# Swapping residues in an antibody against a photolyase/cryptochrome domain

The target was a photolyase/cryptochrome alpha/beta domain-containing protein.

Target sequence: MPSLIWFNEDSLNPEHQMVKDYADAPKVYVFDAPYLQAQNIAKHRIQFIYEALLEIPSIQIYKGETVAVLLQLIKDLAISEVVTTETPNHMIKGWQNELQKSIDLVTYPEIFPVTDHSSPRRFSRYWRKHERSWLTV

Starting antibody Fv, numbered sequentially along each chain: VH: EVQLVESGGGLVQPGGSLRLSCAASGFIISRSRMSWVRQAPGKGLEWVSVIFTNGDTDYADSVKGRFTISRHNSKNTLYLQMNSLRAEDTAVYYCARLRPGDAVWGQGTTVTVSS VL: DIVMTQSPSFLSASVGDRVTITCRASQGIDDFWLAWYQQKPGKAPKLLIYAASSLQSGVPSRFSGSGSGTEFTLTISSLQPEDFATYYCQQQDDEGTITFGQGTKLEIK

Predicted starting complex, target first:
Amino acid sequence: MPSLIWFNEDSLNPEHQMVKDYADAPKVYVFDAPYLQAQNIAKHRIQFIYEALLEIPSIQIYKGETVAVLLQLIKDLAISEVVTTETPNHMIKGWQNELQKSIDLVTYPEIFPVTDHSSPRRFSRYWRKHERSWLTV
Amino acid sequence: EVQLVESGGGLVQPGGSLRLSCAASGFIISRSRMSWVRQAPGKGLEWVSVIFTNGDTDYADSVKGRFTISRHNSKNTLYLQMNSLRAEDTAVYYCARLRPGDAVWGQGTTVTVSS
Amino acid sequence: DIVMTQSPSFLSASVGDRVTITCRASQGIDDFWLAWYQQKPGKAPKLLIYAASSLQSGVPSRFSGSGSGTEFTLTISSLQPEDFATYYCQQQDDEGTITFGQGTKLEIK
Repeated sequence: MPSLIWFNEDSLNPEHQMVKDYADAPKVYVFDAPYLQAQNIAKHRIQFIYEALLEIPSIQIYKGETVAVLLQLIKDLAISEVVTTETPNHMIKGWQNELQKSIDLVTYPEIFPVTDHSSPRRFSRYWRKHERSWLTV
Repeated sequence: EVQLVESGGGLVQPGGSLRLSCAASGFIISRSRMSWVRQAPGKGLEWVSVIFTNGDTDYADSVKGRFTISRHNSKNTLYLQMNSLRAEDTAVYYCARLRPGDAVWGQGTTVTVSS
Repeated sequence: DIVMTQSPSFLSASVGDRVTITCRASQGIDDFWLAWYQQKPGKAPKLLIYAASSLQSGVPSRFSGSGSGTEFTLTISSLQPEDFATYYCQQQDDEGTITFGQGTKLEIK
């Protein structure tokens, strides 16, 4: 039975060990509107997430309630396990705890990015700082 | 090759205790929910307990408060601690990894509770 | 808890017969989590059918599953001598609780 890789916003790395270990698995991210509203996610943060997702080969992007979307995908694709990363985000942890009651959930260690204080990249703050110079439409 | 091997069954008096072990090979036990399922002589299968990947546990009402499921990740081993044993706990005990399309069972270990 | 009731509890049939075993849930269940097992004396259960109708790898094609909601069936299209066994349905609910049917013992005449 195949695996499914579920990305959260703390794990948008196409080179993550879980991608290497599950090379043939579908890769999924869910835009969850209630979550984005509850986290007060700004427009530029959403753009950052979307841009990071574009760097993940064959990423499948869904919109909806995260656990419901994942459970439907599990059925549609006959998935036996979901692979994801640890996160400090308590709402995402809540989804993980709910999901693991239905399907095996393999959780990789959280990866804390190394902060380059002199050269921020693909961050919402960096993008917002330079927004006017990049957008002419 | 995924395998599960139970051990620790035996004869015990009512009120006694016993600890079952299940050695897993071919997979990392902490990455799967793991279950204990028992079968009394001549009877059907009865789910006993589960440990989820996050470490949460759940139990059948018939064993709640008497049995404890646990695992030791570095030993890749599942356990069932059975306390306050009763005659009706007499059964073959299986450990199992139960996934859609991918079920793995051990051979079972026999527990007999008798005076 | 969801109660799974199998019928018949005991069945005697001849080689070549079509055999149907039913499993009824006390409330509607998600068929994706419905499985059928075969168990021979002294052996661990063997998975036959998962997701109500999907045939497990290595299981002969004479076995099939169907149903949804509260009623599920296991069918053996042409009974063979090696099919003497006890058959169980199993479900998993949204809390991760597993229940089995009480079993159907199939004897070959």

All structures and binding outcomes here were predicted by computation, and none was measured.

## 1. Heavy Thr53Tyr and light Phe32Trp

When heavy Thr53Tyr and light Phe32Trp were introduced into the starting design, predicted binding declined sharply. Heavy Thr53 had rested against target Leu105 and hydrogen-bonded to its backbone, while light Phe32 lay on target Ile74 and Lys75. The variant could not be placed reliably. Both swaps added bulk, so crowding was plausible, but neither could be singled out.

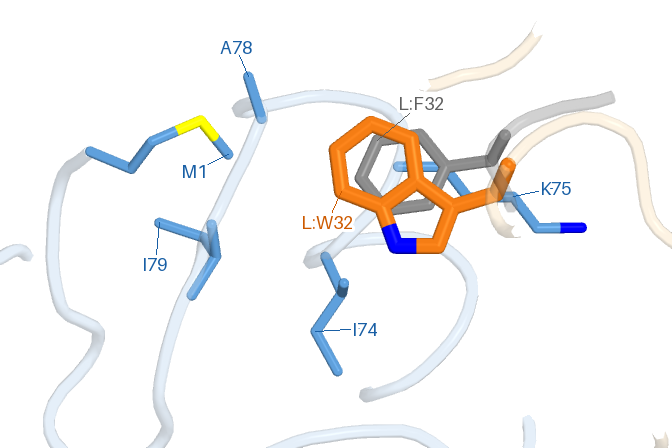
Light Phe32Trp near target Ile74, Lys75 and Ala78, with the old side chain gray, the new one orange and target residues blue. Here and below, any dashes link polar atoms that lie close in one sampled model; the text counts only contacts that most of the models share.

## 2. Heavy Asn54Phe and light Asp30Thr

The predicted effect of heavy Asn54Phe and light Asp30Thr on affinity was detrimental. The new ring spread across target Gln96, Asn97, Gln100, Leu105 and Thr107, but gave up the hydrogen bond to Asn97. Light Thr30 still touched target Lys75, without aspartate's salt bridge. Wider packing and new hydrogen bonds elsewhere apparently did not repay those polar losses.

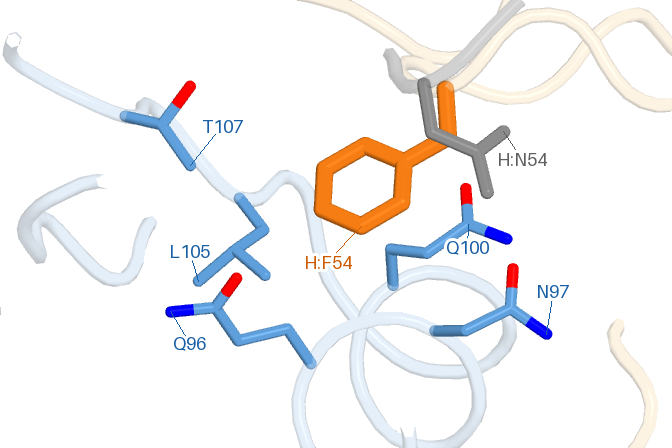
Heavy Asn54Phe among target Gln96, Asn97, Gln100, Leu105 and Thr107.

## 3. Heavy Phe52Arg and light Phe32Tyr

Next came heavy Phe52Arg with light Phe32Tyr, which worsened modelled binding. Light Tyr32 kept the old ring's contacts, reached target Ala78 and hydrogen-bonded to the backbone of target Ile79. Heavy Phe52 had covered target Gln100 and Lys101, whereas arginine met only Gln100. A positive charge near that lysine may have outweighed the tyrosine's additions.

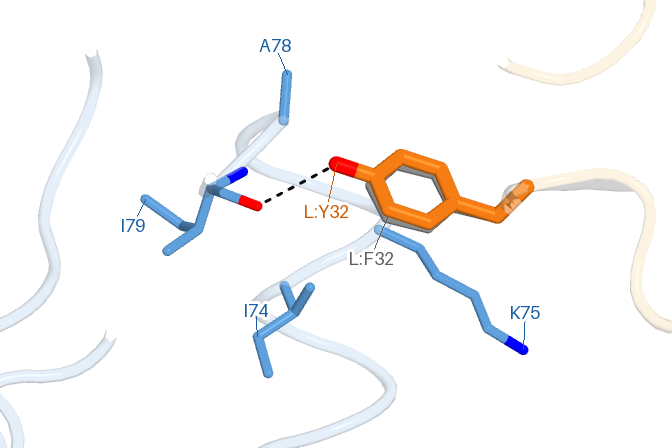
Light Phe32Tyr beside target Ile74, Lys75, Ala78 and Ile79.

## 4. Heavy Ile28Thr and heavy Phe52Leu

The sequence containing heavy Ile28Thr and Phe52Leu was predicted to bind more loosely. Heavy position 28 made no lasting contact in either form. Heavy Leu52 stayed on target Gln100 but lost Lys101, suggesting that a flat aromatic face covered those long helical side chains better than a smaller, branched one.

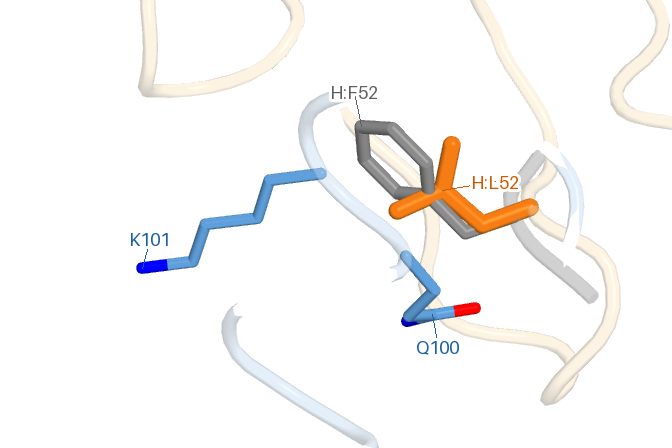
Heavy Phe52Leu with target Gln100 and Lys101.

## 5. Heavy Phe52Leu and light Gln92Ala

With heavy Phe52Leu and light Gln92Ala in the parent, computed binding fell steeply. Leucine again reached only target Gln100, and alanine could not replace light Gln92's hydrogen bond to the backbone of target Ser102. Heavy Asn54 also lost its bond to target Asn97. The larger drop than in variant 4 pointed to a useful role for the glutamine.

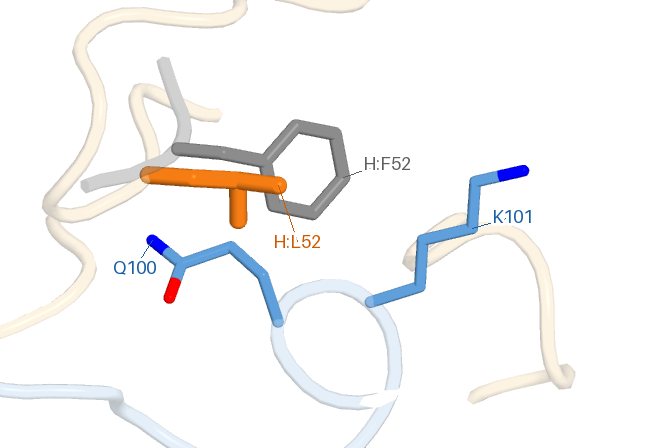
Heavy Phe52Leu next to target Gln100 and Lys101.

## 6. Light Trp33Tyr and light Asp94Lys

The expected effect of light Trp33Tyr and Asp94Lys on affinity was beneficial, and this variant became the parent. Tryptophan had leaned on target Ser102 and Ile103. Tyrosine let go of Ile103 but stayed against Ser102 and added a hydrogen bond to its backbone. Light position 94 only grazed target Lys101 and Ser102, before and after.

Elsewhere, light Asp31 gained a salt bridge to target Lys75, light Asp30 settled against the same lysine, and heavy Thr53 met target Asp104. The tyrosine's new bond offered a plausible explanation, but the gain belonged to the pair of swaps.

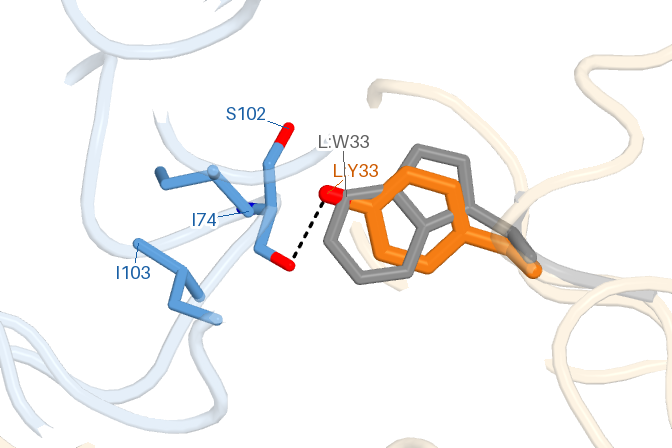
Light Trp33Tyr near target Ile74, Ser102 and Ile103.

## 7. Heavy Phe52Arg and light Phe32Thr

This variant carried heavy Phe52Arg and light Phe32Thr, which greatly weakened predicted binding. Arginine touched target Gln100, as phenylalanine did in this parent. Light Phe32 had spanned target Ile74, Lys75 and Ala78, but threonine reached only Lys75. Heavy Arg33 also lost its bond to the backbone of target Gln100. Removing both rings probably left too little surface in contact.

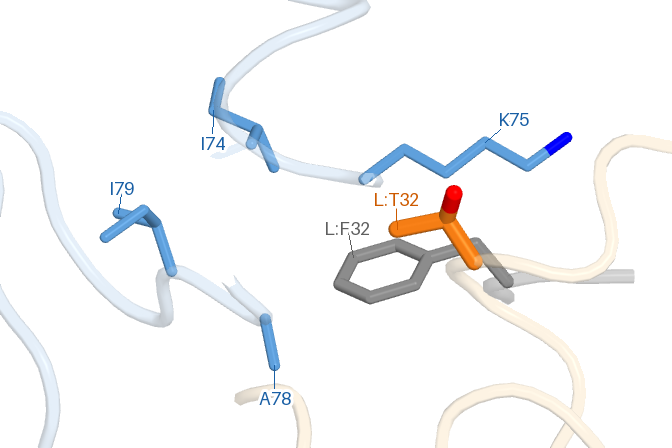
Light Phe32Thr beside target Ile74, Lys75, Ala78 and Ile79.

## 8. Heavy Arg33Glu and light Lys94Asp

The sequence with heavy Arg33Glu and the reversion light Lys94Asp was computed to bind far more loosely. Heavy Arg33 had hydrogen-bonded to the backbones of target Gln100, Lys101 and Ile103 and formed a salt bridge with target Asp104, while light Lys94 merely brushed the surface. No dependable structure emerged. Glutamate was the likelier cause, since its side chain cannot donate those bonds and would repel the aspartate.

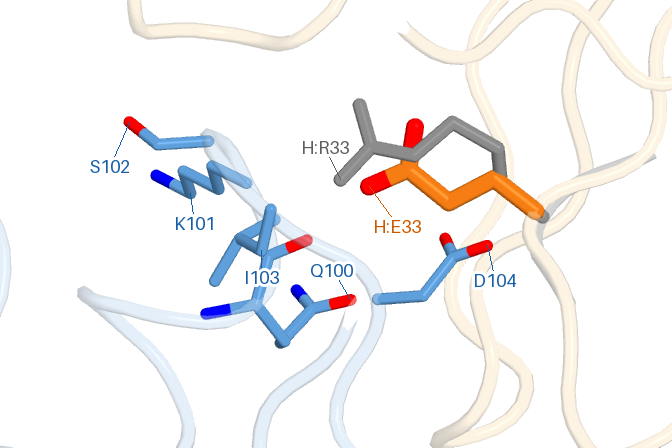
Heavy Arg33Glu, laid onto the parent's pose, with target Gln100 through Asp104.

## 9. Heavy Thr53Ser and heavy Asn54Asp

When heavy Thr53Ser and Asn54Asp entered the parent, modelled binding dropped heavily. Serine kept the bond to target Leu105's backbone but, lacking threonine's methyl group, no longer pressed on target Asp104. Aspartate bonded to target Gln100 instead of Asn97. The salt bridges from heavy Arg33 to target Asp104 and from light Asp31 to target Lys75 also vanished, so two conservative swaps seemed to disturb a wider network.

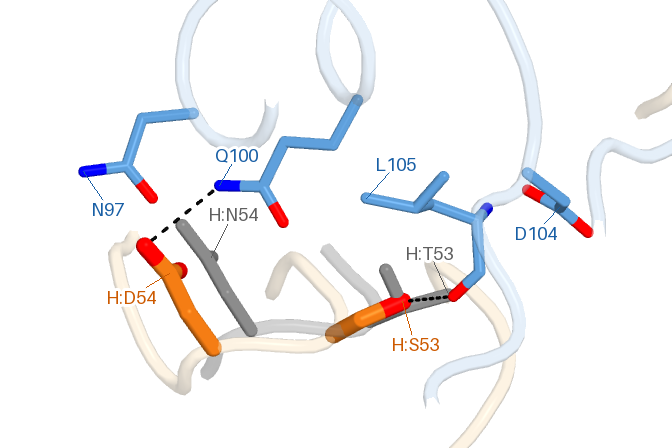
Heavy Thr53Ser and Asn54Asp with target Asn97, Gln100, Asp104 and Leu105.

## 10. Light Asp31Leu and light Tyr33Thr

For light Asp31Leu and Tyr33Thr, the predicted effect on affinity was strongly detrimental. Neither new side chain held on to the target, removing aspartate's salt bridge to target Lys75 and tyrosine's bond to the backbone of target Ser102. Light Gln92 lost its bond to that serine too. Leucine lacked the charge for the first job, and threonine presumably lacked the reach for the second.

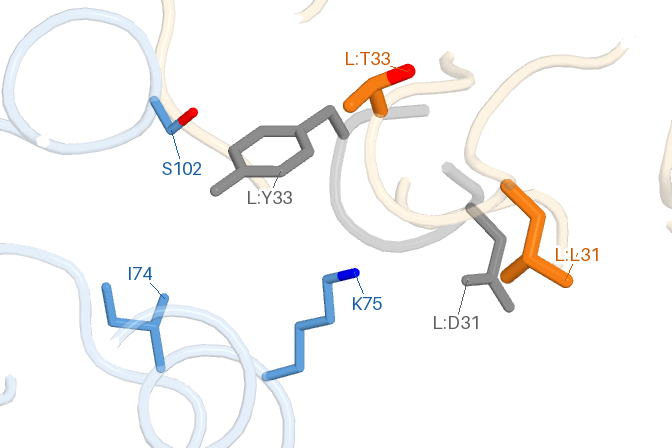
Light Tyr33Thr and Asp31Leu near target Ile74, Lys75 and Ser102.

## 11. Heavy Thr53Arg and light Gln92Ser

Then came heavy Thr53Arg with light Gln92Ser, which made expected binding much worse. In the parent, both positions bonded to the target backbone, threonine at Leu105 and glutamine at Ser102. The variant's placement was too uncertain to read contacts from. Arginine may have been too large to sit against the target strand, serine too short to reach its partner, or both.

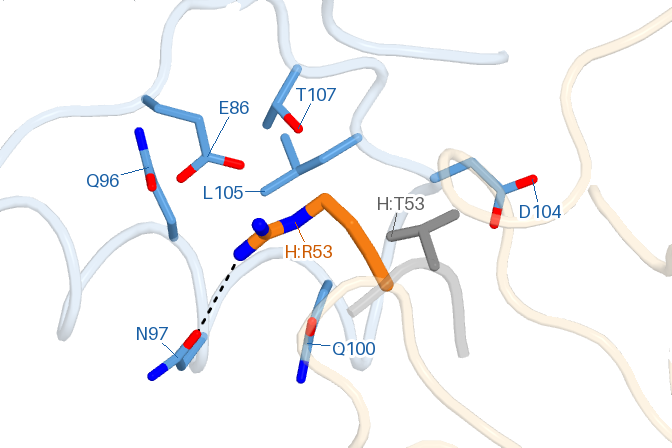
Heavy Thr53Arg amid target residues including Gln100, Asp104 and Leu105.

## 12. Heavy Phe52Tyr and light Lys94Glu

The sequence carrying heavy Phe52Tyr and light Lys94Glu was predicted to bind less tightly. Tyrosine covered target Lys101 as well as Gln100, and light position 94 stayed at the fringe, so the local contacts did not explain the decline. Indirect losses may have mattered: heavy Arg33's bond to target Gln100, heavy Thr53's contact with target Asp104, and light Asp31's salt bridge to target Lys75.

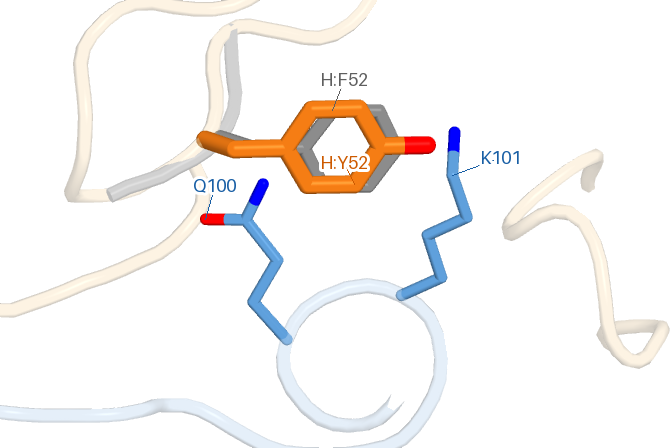
Heavy Phe52Tyr with target Gln100 and Lys101.

## 13. Heavy Arg31Asn and light Phe32Lys

Once heavy Arg31Asn and light Phe32Lys were put into the parent, computed binding declined. Asparagine rested on target Val106, just as arginine had. Light Lys32 retained target Ile74 and Lys75 and bonded to the backbone of target Ile79, but lost Ala78. A flexible, positive side chain beside target Lys75 was probably a poor substitute for a ring.

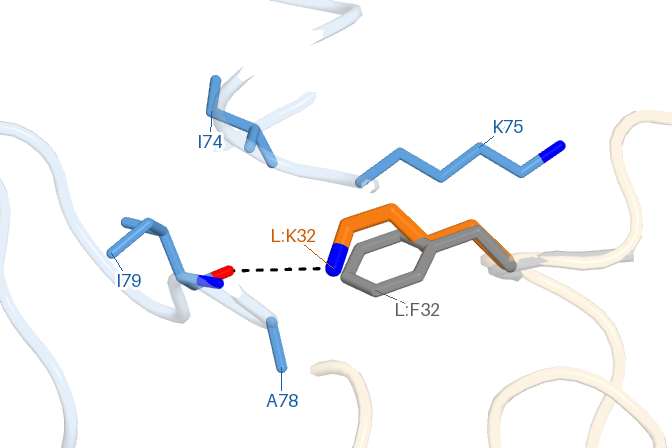
Light Phe32Lys beside target Ile74, Lys75, Ala78 and Ile79.

## 14. Heavy Arg31Asn and light Phe32Trp

The modelled effect of heavy Arg31Asn with light Phe32Trp was beneficial, making this variant the parent. Heavy Asn31 again touched target Val106, while tryptophan lay on target Lys75 and Ala78 and left Ile74. Light Asp31's salt bridge and light Gln92's bond to target Ser102 disappeared, so the contacts alone did not account for the gain.

Only light position 32 differed from variant 13, so tryptophan was favored over lysine there, perhaps for its broad, uncharged face. Its success here also cast suspicion on heavy Thr53Tyr in variant 1.

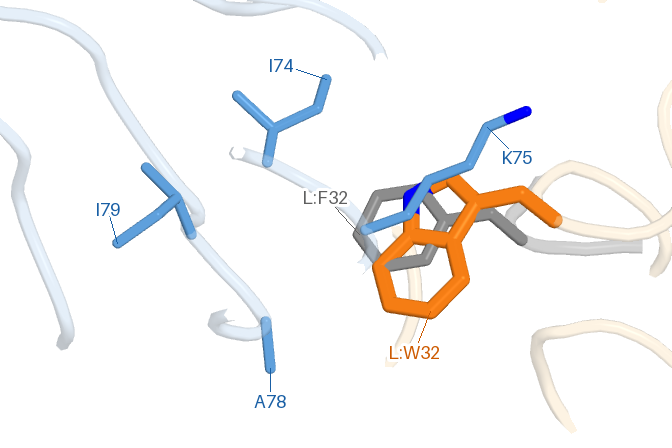
Light Phe32Trp beside target Ile74, Lys75, Ala78 and Ile79.

## 15. Heavy Ile28Thr and heavy Ser32Ala

This variant combined heavy Ile28Thr and Ser32Ala, which left predicted binding about the same, and the parent was kept. Heavy position 28 still had no stable target contact, and heavy position 32 only skimmed target Asp104 with either side chain. This apparent tolerance suggested that heavy Phe52Leu had caused the decline in variant 4.

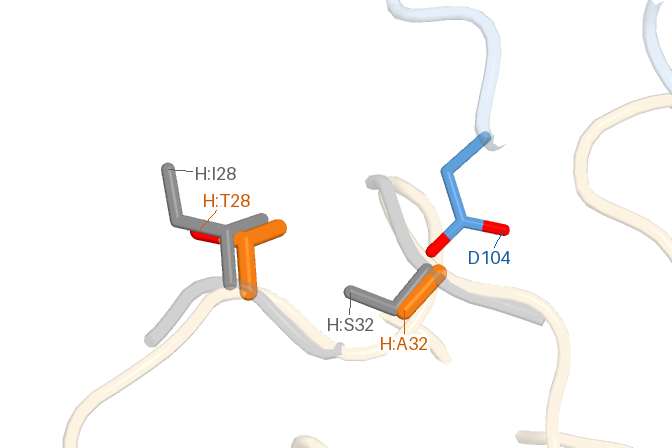
Heavy Ser32Ala and Ile28Thr, shown with target Asp104.

## The resulting design

The best design was variant 14, predicted to bind better than the start and with a confidently modelled interface. It carried heavy Arg31Asn and light Phe32Trp, Trp33Tyr and Asp94Lys.

Final sequence: VH: EVQLVESGGGLVQPGGSLRLSCAASGFIISNSRMSWVRQAPGKGLEWVSVIFTNGDTDYADSVKGRFTISRHNSKNTLYLQMNSLRAEDTAVYYCARLRPGDAVWGQGTTVTVSS VL: DIVMTQSPSFLSASVGDRVTITCRASQGIDDWYLAWYQQKPGKAPKLLIYAASSLQSGVPSRFSGSGSGTEFTLTISSLQPEDFATYYCQQQDKEGTITFGQGTKLEIK

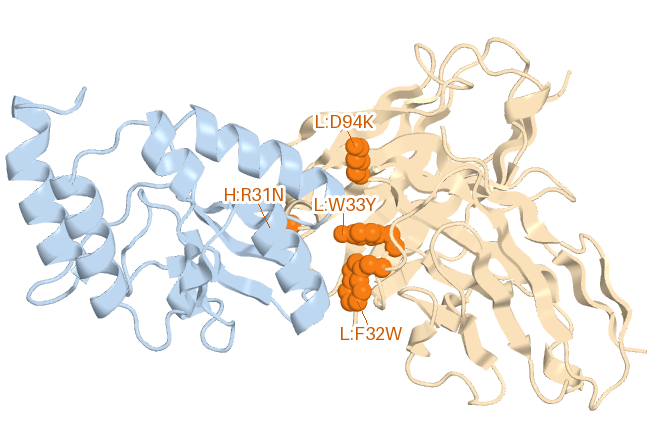
The whole final complex, with the target pale blue, the antibody pale orange and side chains that differ from the start as orange spheres.

## What this target wants from a binder

On the heavy chain, the predictions favored a precise fit along target Asn97 to Leu105. That meant Arg33 to bond to the backbone and pair with target Asp104, Phe52 to cover target Gln100 and Lys101, compact Thr53 against the strand, and neutral Asn54 to bond to target Asn97. Heavy Arg99 paired with target Glu81 and Asp104, and light Glu95 with target Lys101, though neither was varied.

On the light chain, they favored a large aromatic at position 32 over target Lys75 and Ala78, with Asp30 supplying a nearby negative charge. Light Tyr33 and Gln92 offered polar groups with enough reach for the target backbone around Lys101 and Ser102.

The predictions disfavored variants that reversed heavy Arg33's charge, replaced heavy Phe52 or Asn54, resized heavy Thr53, removed the ring at light 32 or 33, shortened light Gln92, or stripped the acids facing target Lys75. Because swaps came in pairs, these preferences were inferences, and extra contacts alone did not guarantee better predicted binding.